# A nanobody against ribosomal protein L7Ae

The target was ribosomal protein L7Ae from Shuttleworthia.

Target sequence: MNRVLQFLGLCARGRHVQSGAFSVEKNVKRHRAALVVVAEDASENTKKDFRDMCSYYHTDLRIYGSKISIGHAIGQKMRAVVCVTDRKMAEALCQKIDAESTTE

Starting nanobody, numbered sequentially along the chain: QVQLVESGGGLVQPGGSLRLSCVDSRSISNVVLANWYRQAPGKERELVAALILDTTADYADSVKGRFTISRDNAKNTVYLQMRDLKPEDTAVYYCNLLDIKTFENTPWGQGTQVTVSS

Co-folded model of the target and the binder:
């Protein structure tokens, strides 16, 4: 499991992860989500919905991983959408995702 | 070089208490995960306690209710408070810290010996 997914797993162990579209939407609208992660293989409607929602609520969002890899990282089967609720962990996860995207 | 020093071990009688300390030469404010492990002779190193940030603590079943992990960022120290010590707690105790930014664990230190015997 790569370092991004290992860190996401740590966030889940700390009870700082909520998963599933309904739960994540609720946390974004209540200003409890510090970062939303949407799987790359989530539907285009899902990606658009969460991009628009996160933009409106000023919540950071990243498109990363797969439904299977995200699910496994947090001890679930498959998850298209998750959020990290701790601001410190969310910031670090963003940095780790962004560092991967600059690697050739 | 990062140096992590465990201390506070010793010889105690059953039912006694010890507080182990783990000091990092650098600030621990960026530590996201602090772990205490122990290793008895002839056994594999085992996780005893883990602290995620300063909010969530997990313990091995064998020590739950007797051991408490905590941290003091001002002193750059992670603690393991051990109460009601038993002979089976005899081991070398090691701490291991994970930095949130680098996502790298500290190297293993020398550990601190805890011996529980009558």
């Amino acid at each position: 499991m790569n370092r991004v997914l290992q860190f996401l797993g740590l966030c889940a162990r700390g009870r700082h992860v909520q998963s599933g579209a309904f739960s994540v939407e609720k946390n974004v609208k209540r200003h409890r989500a510090a970062l939303v992660v949407v799987a790359e293989d989530a539907s285009e409607n899902t990606k658009k919905d969460f991009r628009d929602m996160c933009s409106y609520y000023h919540t950071d969002l990243r498109i990363y991983g797969s439904k299977i890899s995200i699910g496994h990282a947090i001890g679930q089967k498959m998850r298209a959408v998750v959020c990290v609720t701790d601001r410190k962990m969310a910031e670090a996860l963003c940095q780790k995702i962004d560092a991967e995207s600059t690697t050739e | 070089q990062v140096q992590l020093v465990e201390s506070g071990g010793g010889l105690v009688q059953p039912g006694g208490s010890l507080r182990l300390s783990c000091v990092d030469s650098r600030s621990i404010s960026n530590v996201v995960l602090a772990n205490w492990y122990r290793q008895a002779p002839g056994k594999e190193r085992e996780l005893v306690a883990a602290l995620i940030l300063d909010t969530t603590a997990d313990y091995a079943d064998s020590v739950k209710g007797r051991f408490t992990i905590s941290r003091d960022n001002a002193k750059n120290t992670v603690y393991l408070q051990m109460r009601d010590l038993k002979p089976e707690d005899t081991a070398v105790y090691y701490c291991n810290l994970l930095d949130i930014k680098t996502f790298e664990n500290t190297p293993w230190g020398q550990g601190t010996q805890v011996t529980v015997s009558s």

All structures and outcomes here were computed, so every gain or loss of affinity is a prediction rather than a measurement.

## The three loops around target Phe7 and Leu10

The first mutant combined Leu33Phe in CDR1 with Phe103Gln in CDR3. Leu33 had rested on target Leu10, while Phe103 lay against target Arg3, Gln6, Phe7 and Lys96 and hydrogen-bonded to Arg3 through its backbone. This variant was predicted to lose much affinity against the starting design, the initial baseline. It could not be placed reliably on the target. Lost aromatic packing or crowding at Leu10 could have been responsible.

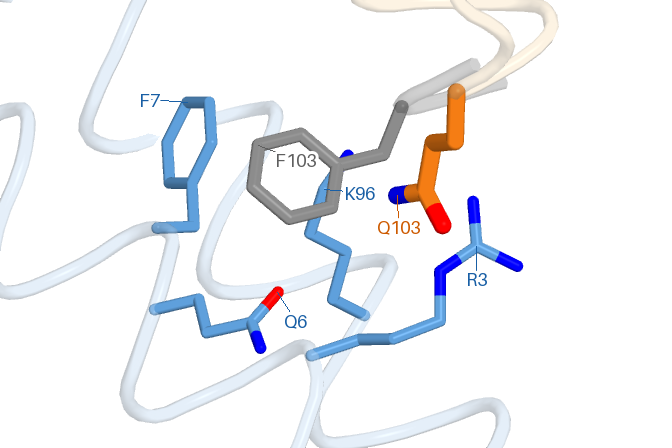
Phe103Gln overlaid on the baseline pose near target Arg3, Gln6, Phe7 and Lys96, with the old side chain gray, the new one orange and target residues blue. These views use one predicted model apiece and draw its polar contacts as dashes; the text counts only contacts that most of the models share.

Ile52Met and Leu53Tyr changed two CDR2 residues, the first touching target Leu10, Arg13 and Gly14, the second target Met89. They rendered the binder far less potent in the prediction. No dependable binding mode emerged, perhaps because one or both longer side chains did not fit.

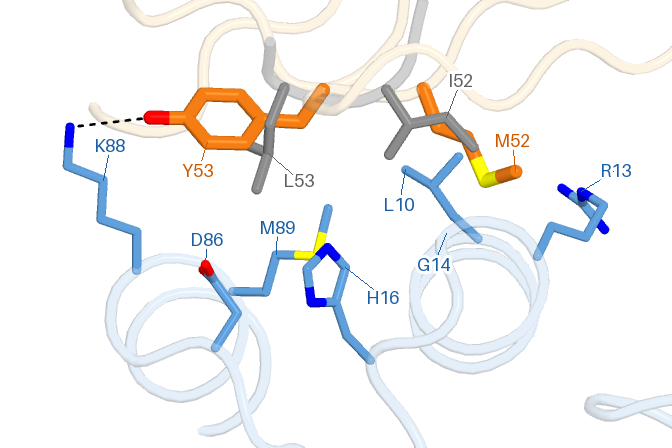
Ile52Met and Leu53Tyr near target Leu10, Arg13, Gly14, His16 and Met89.

Ile100Leu was paired with Thr102Trp in CDR3. Ile100 had contacted target Phe7, Lys88 and Ala92, with a backbone hydrogen bond to Lys96, whereas Thr102 only grazed target Arg3. Engineered into the baseline, the pair greatly loosened predicted binding. The complex was uncertain, and either the reshaped side chain or the bulky indole might have disturbed the loop.

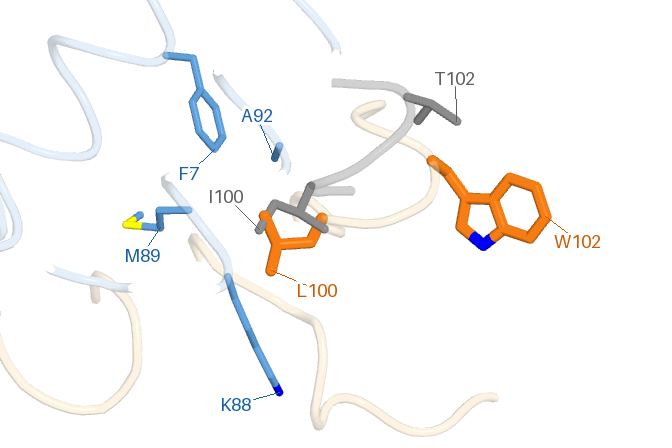
Ile100Leu and Thr102Trp near target Phe7, Lys88, Met89 and Ala92.

## Contacts with target Lys88 and Lys96

Lys101Asp reversed the charge of a CDR3 residue whose backbone bonded to target Lys96. The prediction suggested that it might render the binder less potent than the baseline. Its position on the target was unresolved, and a backbone bond alone did not explain why this side chain mattered.

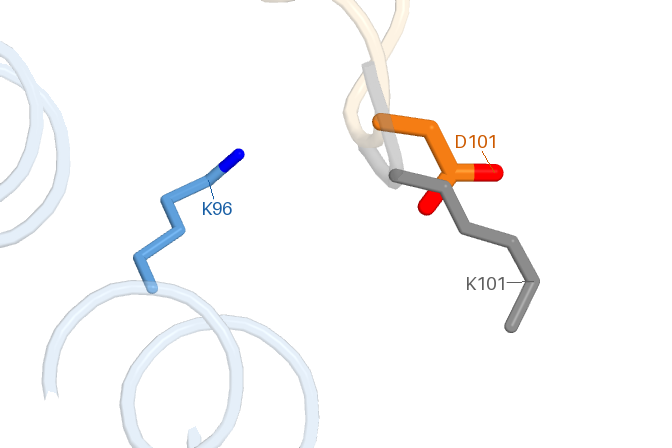
Lys101Asp beside target Lys96.

Ser29Arg altered a CDR1 residue with a backbone bond to target Lys88, and Phe103Tyr added a hydroxyl to the ring beside target Phe7. The variant suffered a large computed loss of affinity. It had no well-defined pose. Arginine may have been repelled by Lys88, or the hydroxyl poorly accommodated.

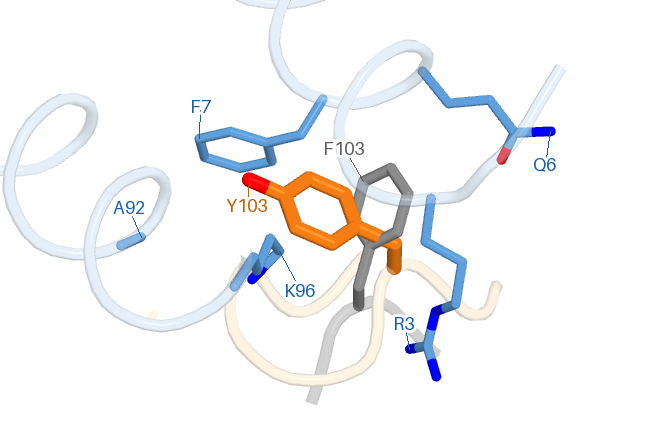
Phe103Tyr overlaid on the baseline pose near target Arg3, Gln6, Phe7, Ala92 and Lys96.

Lys101Trp put a large aromatic group on the residue bonded through its backbone to target Lys96. It rendered the binder far more potent in the prediction and was carried into the new baseline. Trp101 kept the bond and lay against target Glu91 and Ala92. Binder Asn30 gained a hydrogen bond to target Lys88, and binder Leu53 reached target His16 and Asp86. The indole probably covered helix surface that lysine had left unused, helping the other loops settle.

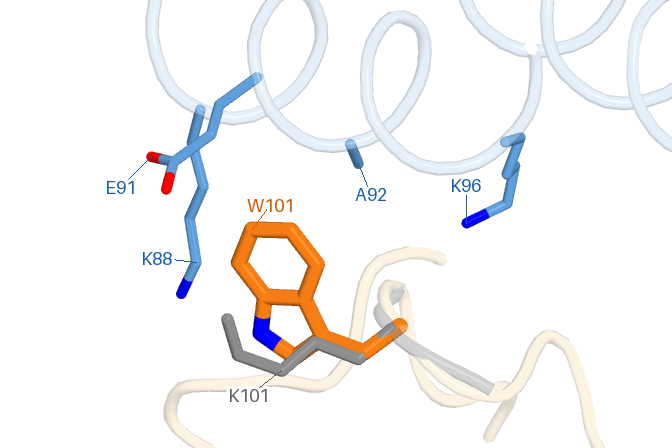
Lys101Trp near target Lys88, Glu91, Ala92 and Lys96.

## The nonpolar center

Leu53Asp and Ile100Gln made two hydrophobic residues polar. Leu53 had touched target His16, Asp86 and Met89, and Ile100 target Phe7, Lys88, Met89 and Ala92. Introduced together, they sharply loosened modelled binding. No reliable complex formed in the model. Burying polar groups is costly, and Asp53 may also have been repelled by target Asp86.

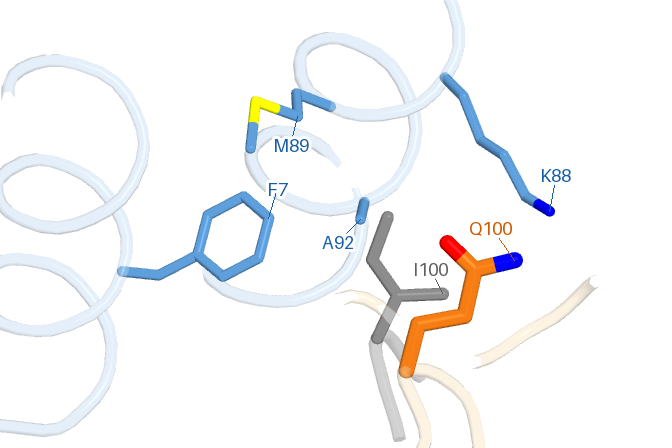
Ile100Gln overlaid on the baseline pose near target Phe7, Lys88, Met89 and Ala92.

Val32Asn replaced a CDR1 contact with target Leu10, while Ile100Pro replaced the contact with target Phe7 and its neighbors. The pair was expected to render the binder much less potent than the baseline. Its placement was again uncertain. Asparagine plausibly suited Leu10 poorly, and proline may have distorted CDR3.

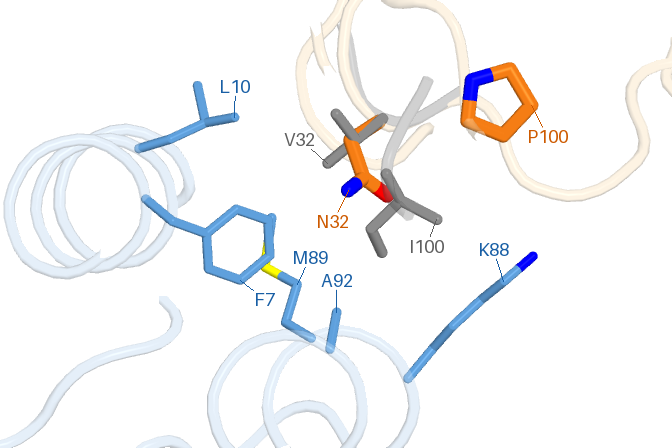
Val32Asn and Ile100Pro overlaid on the baseline pose near target Phe7, Leu10, Met89 and Ala92.

Leu98Arg, at a CDR3 residue that just brushed target Leu10, accompanied Ile100Thr at the contact with target Phe7, Lys88, Met89 and Ala92. The variant lost much of its predicted affinity. Arg98 found no lasting partner, and Thr100 retained only Phe7 and the backbone bond to Lys96. Binder Phe103 gained target Leu10, but the bond from binder Asn30 to target Lys88 disappeared. Threonine was probably too small and polar, though arginine may have shared the blame.

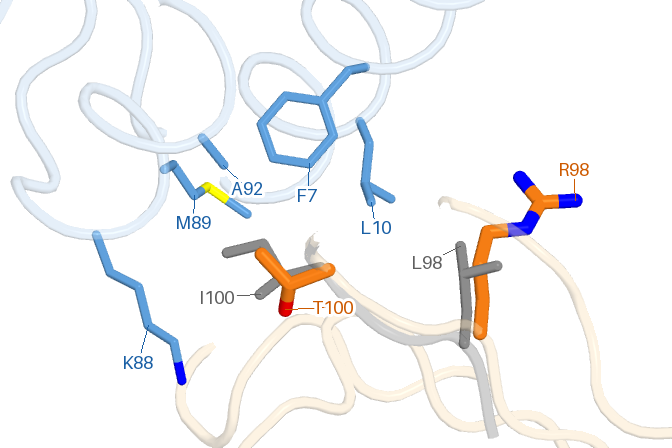
Leu98Arg and Ile100Thr near target Phe7, Leu10, Lys88, Met89 and Ala92.

Ile52Leu moved a single methyl branch in the residue against target Leu10, Arg13 and Gly14. This rendered the binder far less potent by computation. Leucine touched the same three residues, but binder Leu53 lost target Asp86, and binder Thr55 lost its hydrogen bond to target His16. Isoleucine's branching near the backbone may have held CDR2 in register.

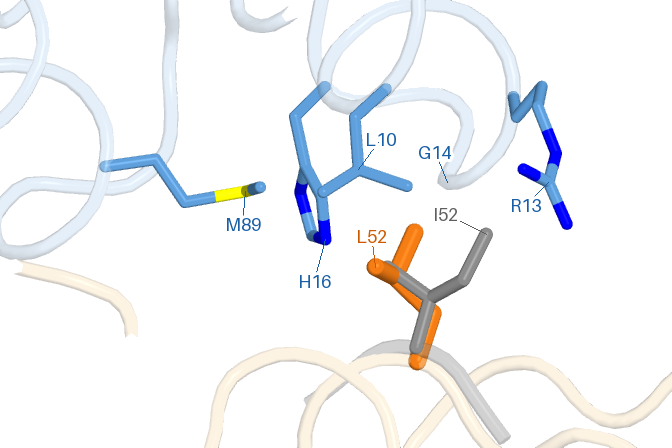
Ile52Leu near target Leu10, Arg13, Gly14, His16 and Met89.

Phe103Glu exchanged the ring against target Arg3, Gln6, Phe7 and Lys96 for an acid. Built into the baseline, it severely loosened predicted binding. Glu103 formed a salt bridge with Lys96 and still touched Arg3, but left Gln6 and Phe7. Binder Trp101 reached target Gln95 yet lost its backbone bond to Lys96. An exposed ion pair was apparently a poor substitute for aromatic packing.

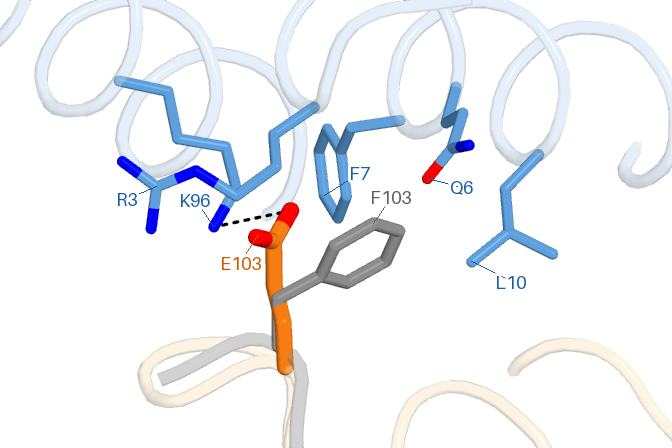
Phe103Glu near target Arg3, Gln6, Phe7, Leu10 and Lys96.

## CDR2 and the edges of the interface

Thr55Ile removed the hydroxyl of a CDR2 residue that hydrogen-bonded to target His16. The model indicated that it might render the binder far less potent than the baseline. Ile55 only skimmed His16, and binder Leu53 lost target Asp86, although Trp101 gained target Gln95. This edge seemed to prefer a small polar partner.

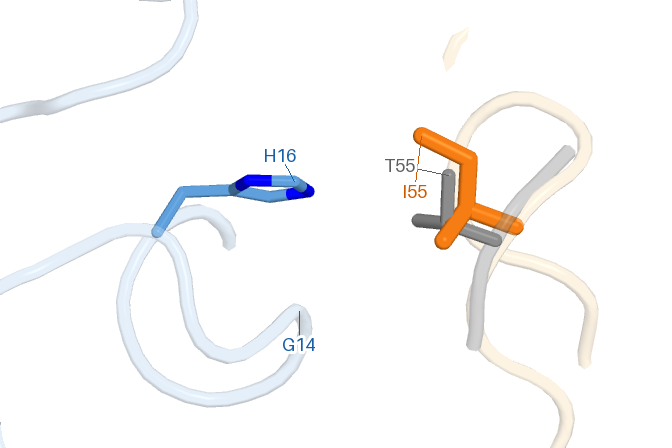
Thr55Ile near target Gly14 and His16.

Leu53Pro and Leu98Ile changed, respectively, the contact with target His16, Asp86 and Met89 and a faint contact with target Leu10. The variant was computed to lose affinity heavily. Neither new residue held the target, and binder Thr55 and Thr56 let go of target His16 and Gly14. With the losses clustered in CDR2, proline was the likelier cause.

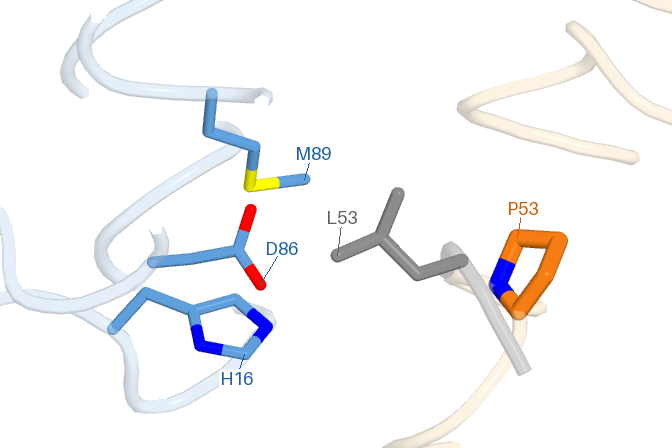
Leu53Pro near target His16, Asp86 and Met89.

Ser29Asn came with Leu98Val. Ser29 had bonded through its backbone to target Lys88, and Leu98 lay at the fringe of target Leu10. Together they rendered the binder more potent in the prediction, and both entered the baseline. Asn29 kept the bond, Val98 made no persistent contact, and binder Glu104 gained a salt bridge to target Arg3. The benefit may have come indirectly through loop shape and could not be assigned to either mutation.

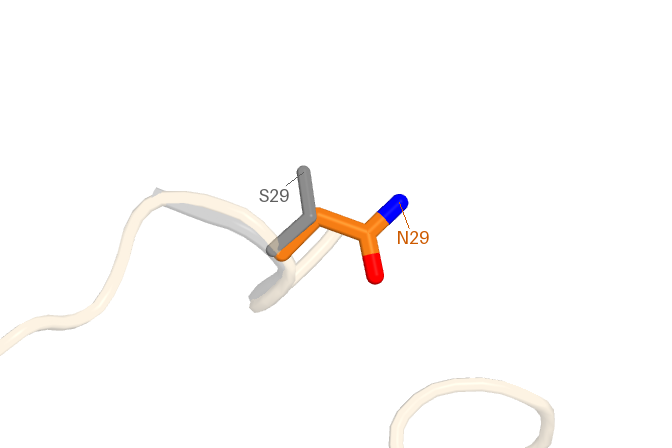
Ser29Asn, with no target residue close enough to be drawn.

Ile52Tyr enlarged the residue against target Leu10, Arg13 and Gly14, while Trp101Asp removed the indole from target Lys88, Glu91 and Ala92. Placed in the baseline, they greatly loosened predicted binding. No trustworthy pose remained. Tyrosine may have crowded its site, while aspartate would have given up packing and brought negative charge near Glu91.

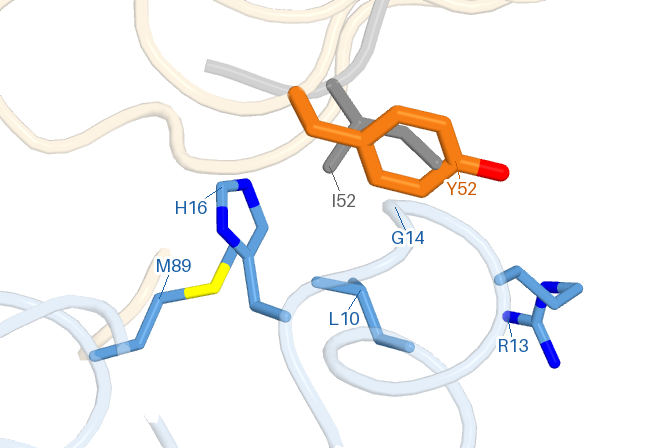
Ile52Tyr near target Leu10, Arg13, Gly14, His16 and Met89.

Asp58Ile replaced a CDR2 residue that formed a salt bridge with target Arg13. It appeared to leave the binder about equally potent in the prediction and was not kept. Ile58 made no stable contact, while binder Thr55 settled against target His16 and Thr102 gained a backbone bond to target Arg3. The bridge was probably worth little, or these contacts offset its loss.

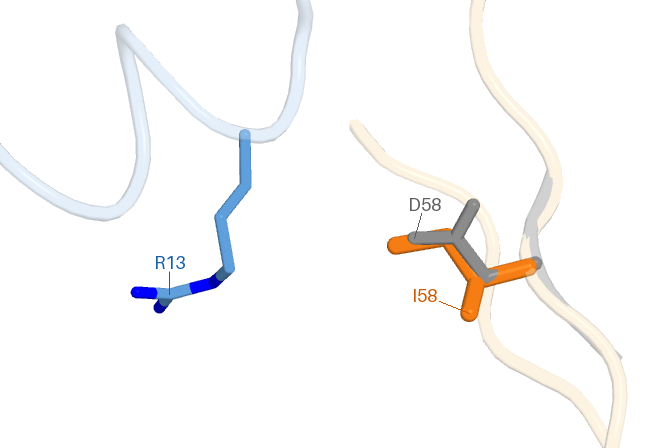
Asp58Ile beside target Arg13.

## Side-chain shape at target Gly14 and Phe7

Thr56Val changed a CDR2 residue that touched target Gly14 and hydrogen-bonded to its backbone. It was combined with Phe103Leu, at the ring contacting target Arg3, Gln6, Phe7, Leu10 and Lys96. The variant lost predicted affinity. Val56 touched target Gly14 and Arg15 without the hydrogen bond, and Leu103 kept only Phe7 and Lys96. Binder Thr102 gained a backbone bond to target Arg3, but Glu104 lost its bridge and Leu33 left target Leu10. Either the missing hydroxyl or the reduced packing could have accounted for the loss.

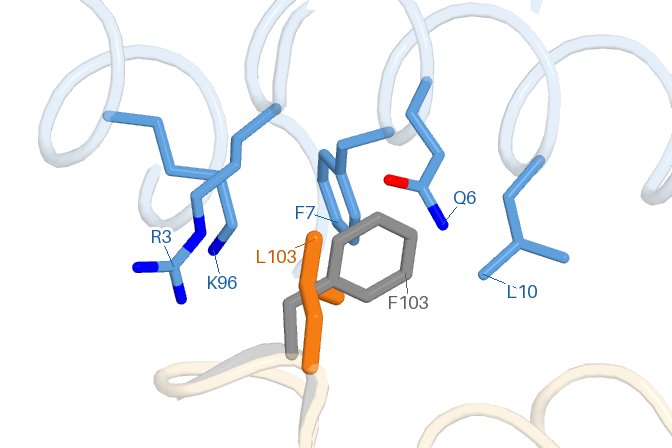
Phe103Leu near target Arg3, Gln6, Phe7, Leu10 and Lys96.

Ile100Leu, this time alone, reshaped the side chain against target Phe7, Lys88, Met89 and Ala92. It rendered the binder less potent in the model. Leu100 kept the backbone bond to target Lys96 but missed Met89, and binder Asn30 and Trp101 both lost Lys88. The site seemed to recognize shape as well as hydrophobicity.

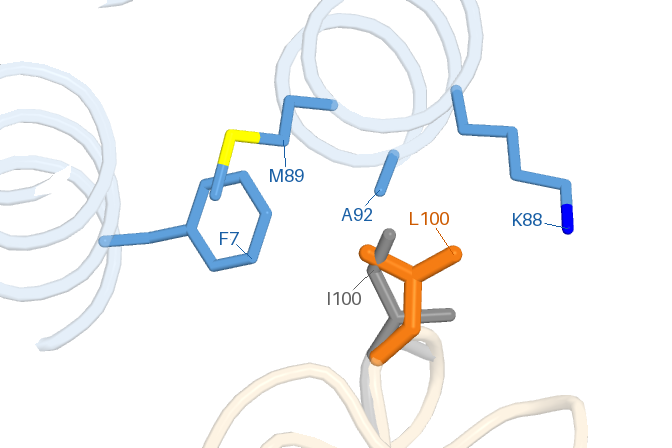
Ile100Leu near target Phe7, Lys88, Met89 and Ala92.

## What the target asks of a binder

The best design carried Ser29Asn, Leu98Val and Lys101Trp. It had a confidently modelled interface and was predicted to bind far better than the starting nanobody.

Final sequence: QVQLVESGGGLVQPGGSLRLSCVDSRSINNVVLANWYRQAPGKERELVAALILDTTADYADSVKGRFTISRDNAKNTVYLQMRDLKPEDTAVYYCNLVDIWTFENTPWGQGTQVTVSS

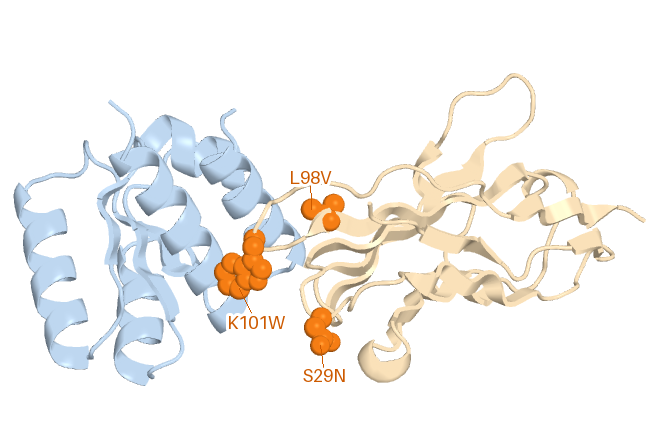
The final complex, with the target pale blue, the binder pale orange and the side chains that differ from the start as orange spheres.

The predictions favored closely fitted nonpolar side chains on the target's helices. In CDR3, these were Ile100 against target Phe7, Met89 and Ala92, Trp101 over target Glu91 and Ala92, and Phe103 across target Arg3, Gln6, Phe7, Leu10 and Lys96. In CDR2, they favored Ile52 against target Leu10, Arg13 and Gly14. Binder Val32 and Leu33 on target Leu10, and Leu53 on target Met89, completed this surface, although they were changed only alongside other residues.

Around that center, the favored design had backbone bonds to target Arg3, Lys88 and Lys96, and small polar residues at binder positions 55 and 56 facing target His16 and Gly14. The salt bridge from binder Asp58 appeared dispensable. The predictions argued against acids at binder positions 101 and 103, against mutants that put polar residues or proline into the nonpolar contacts, and even against exchanging isoleucine for leucine at positions 52 and 100.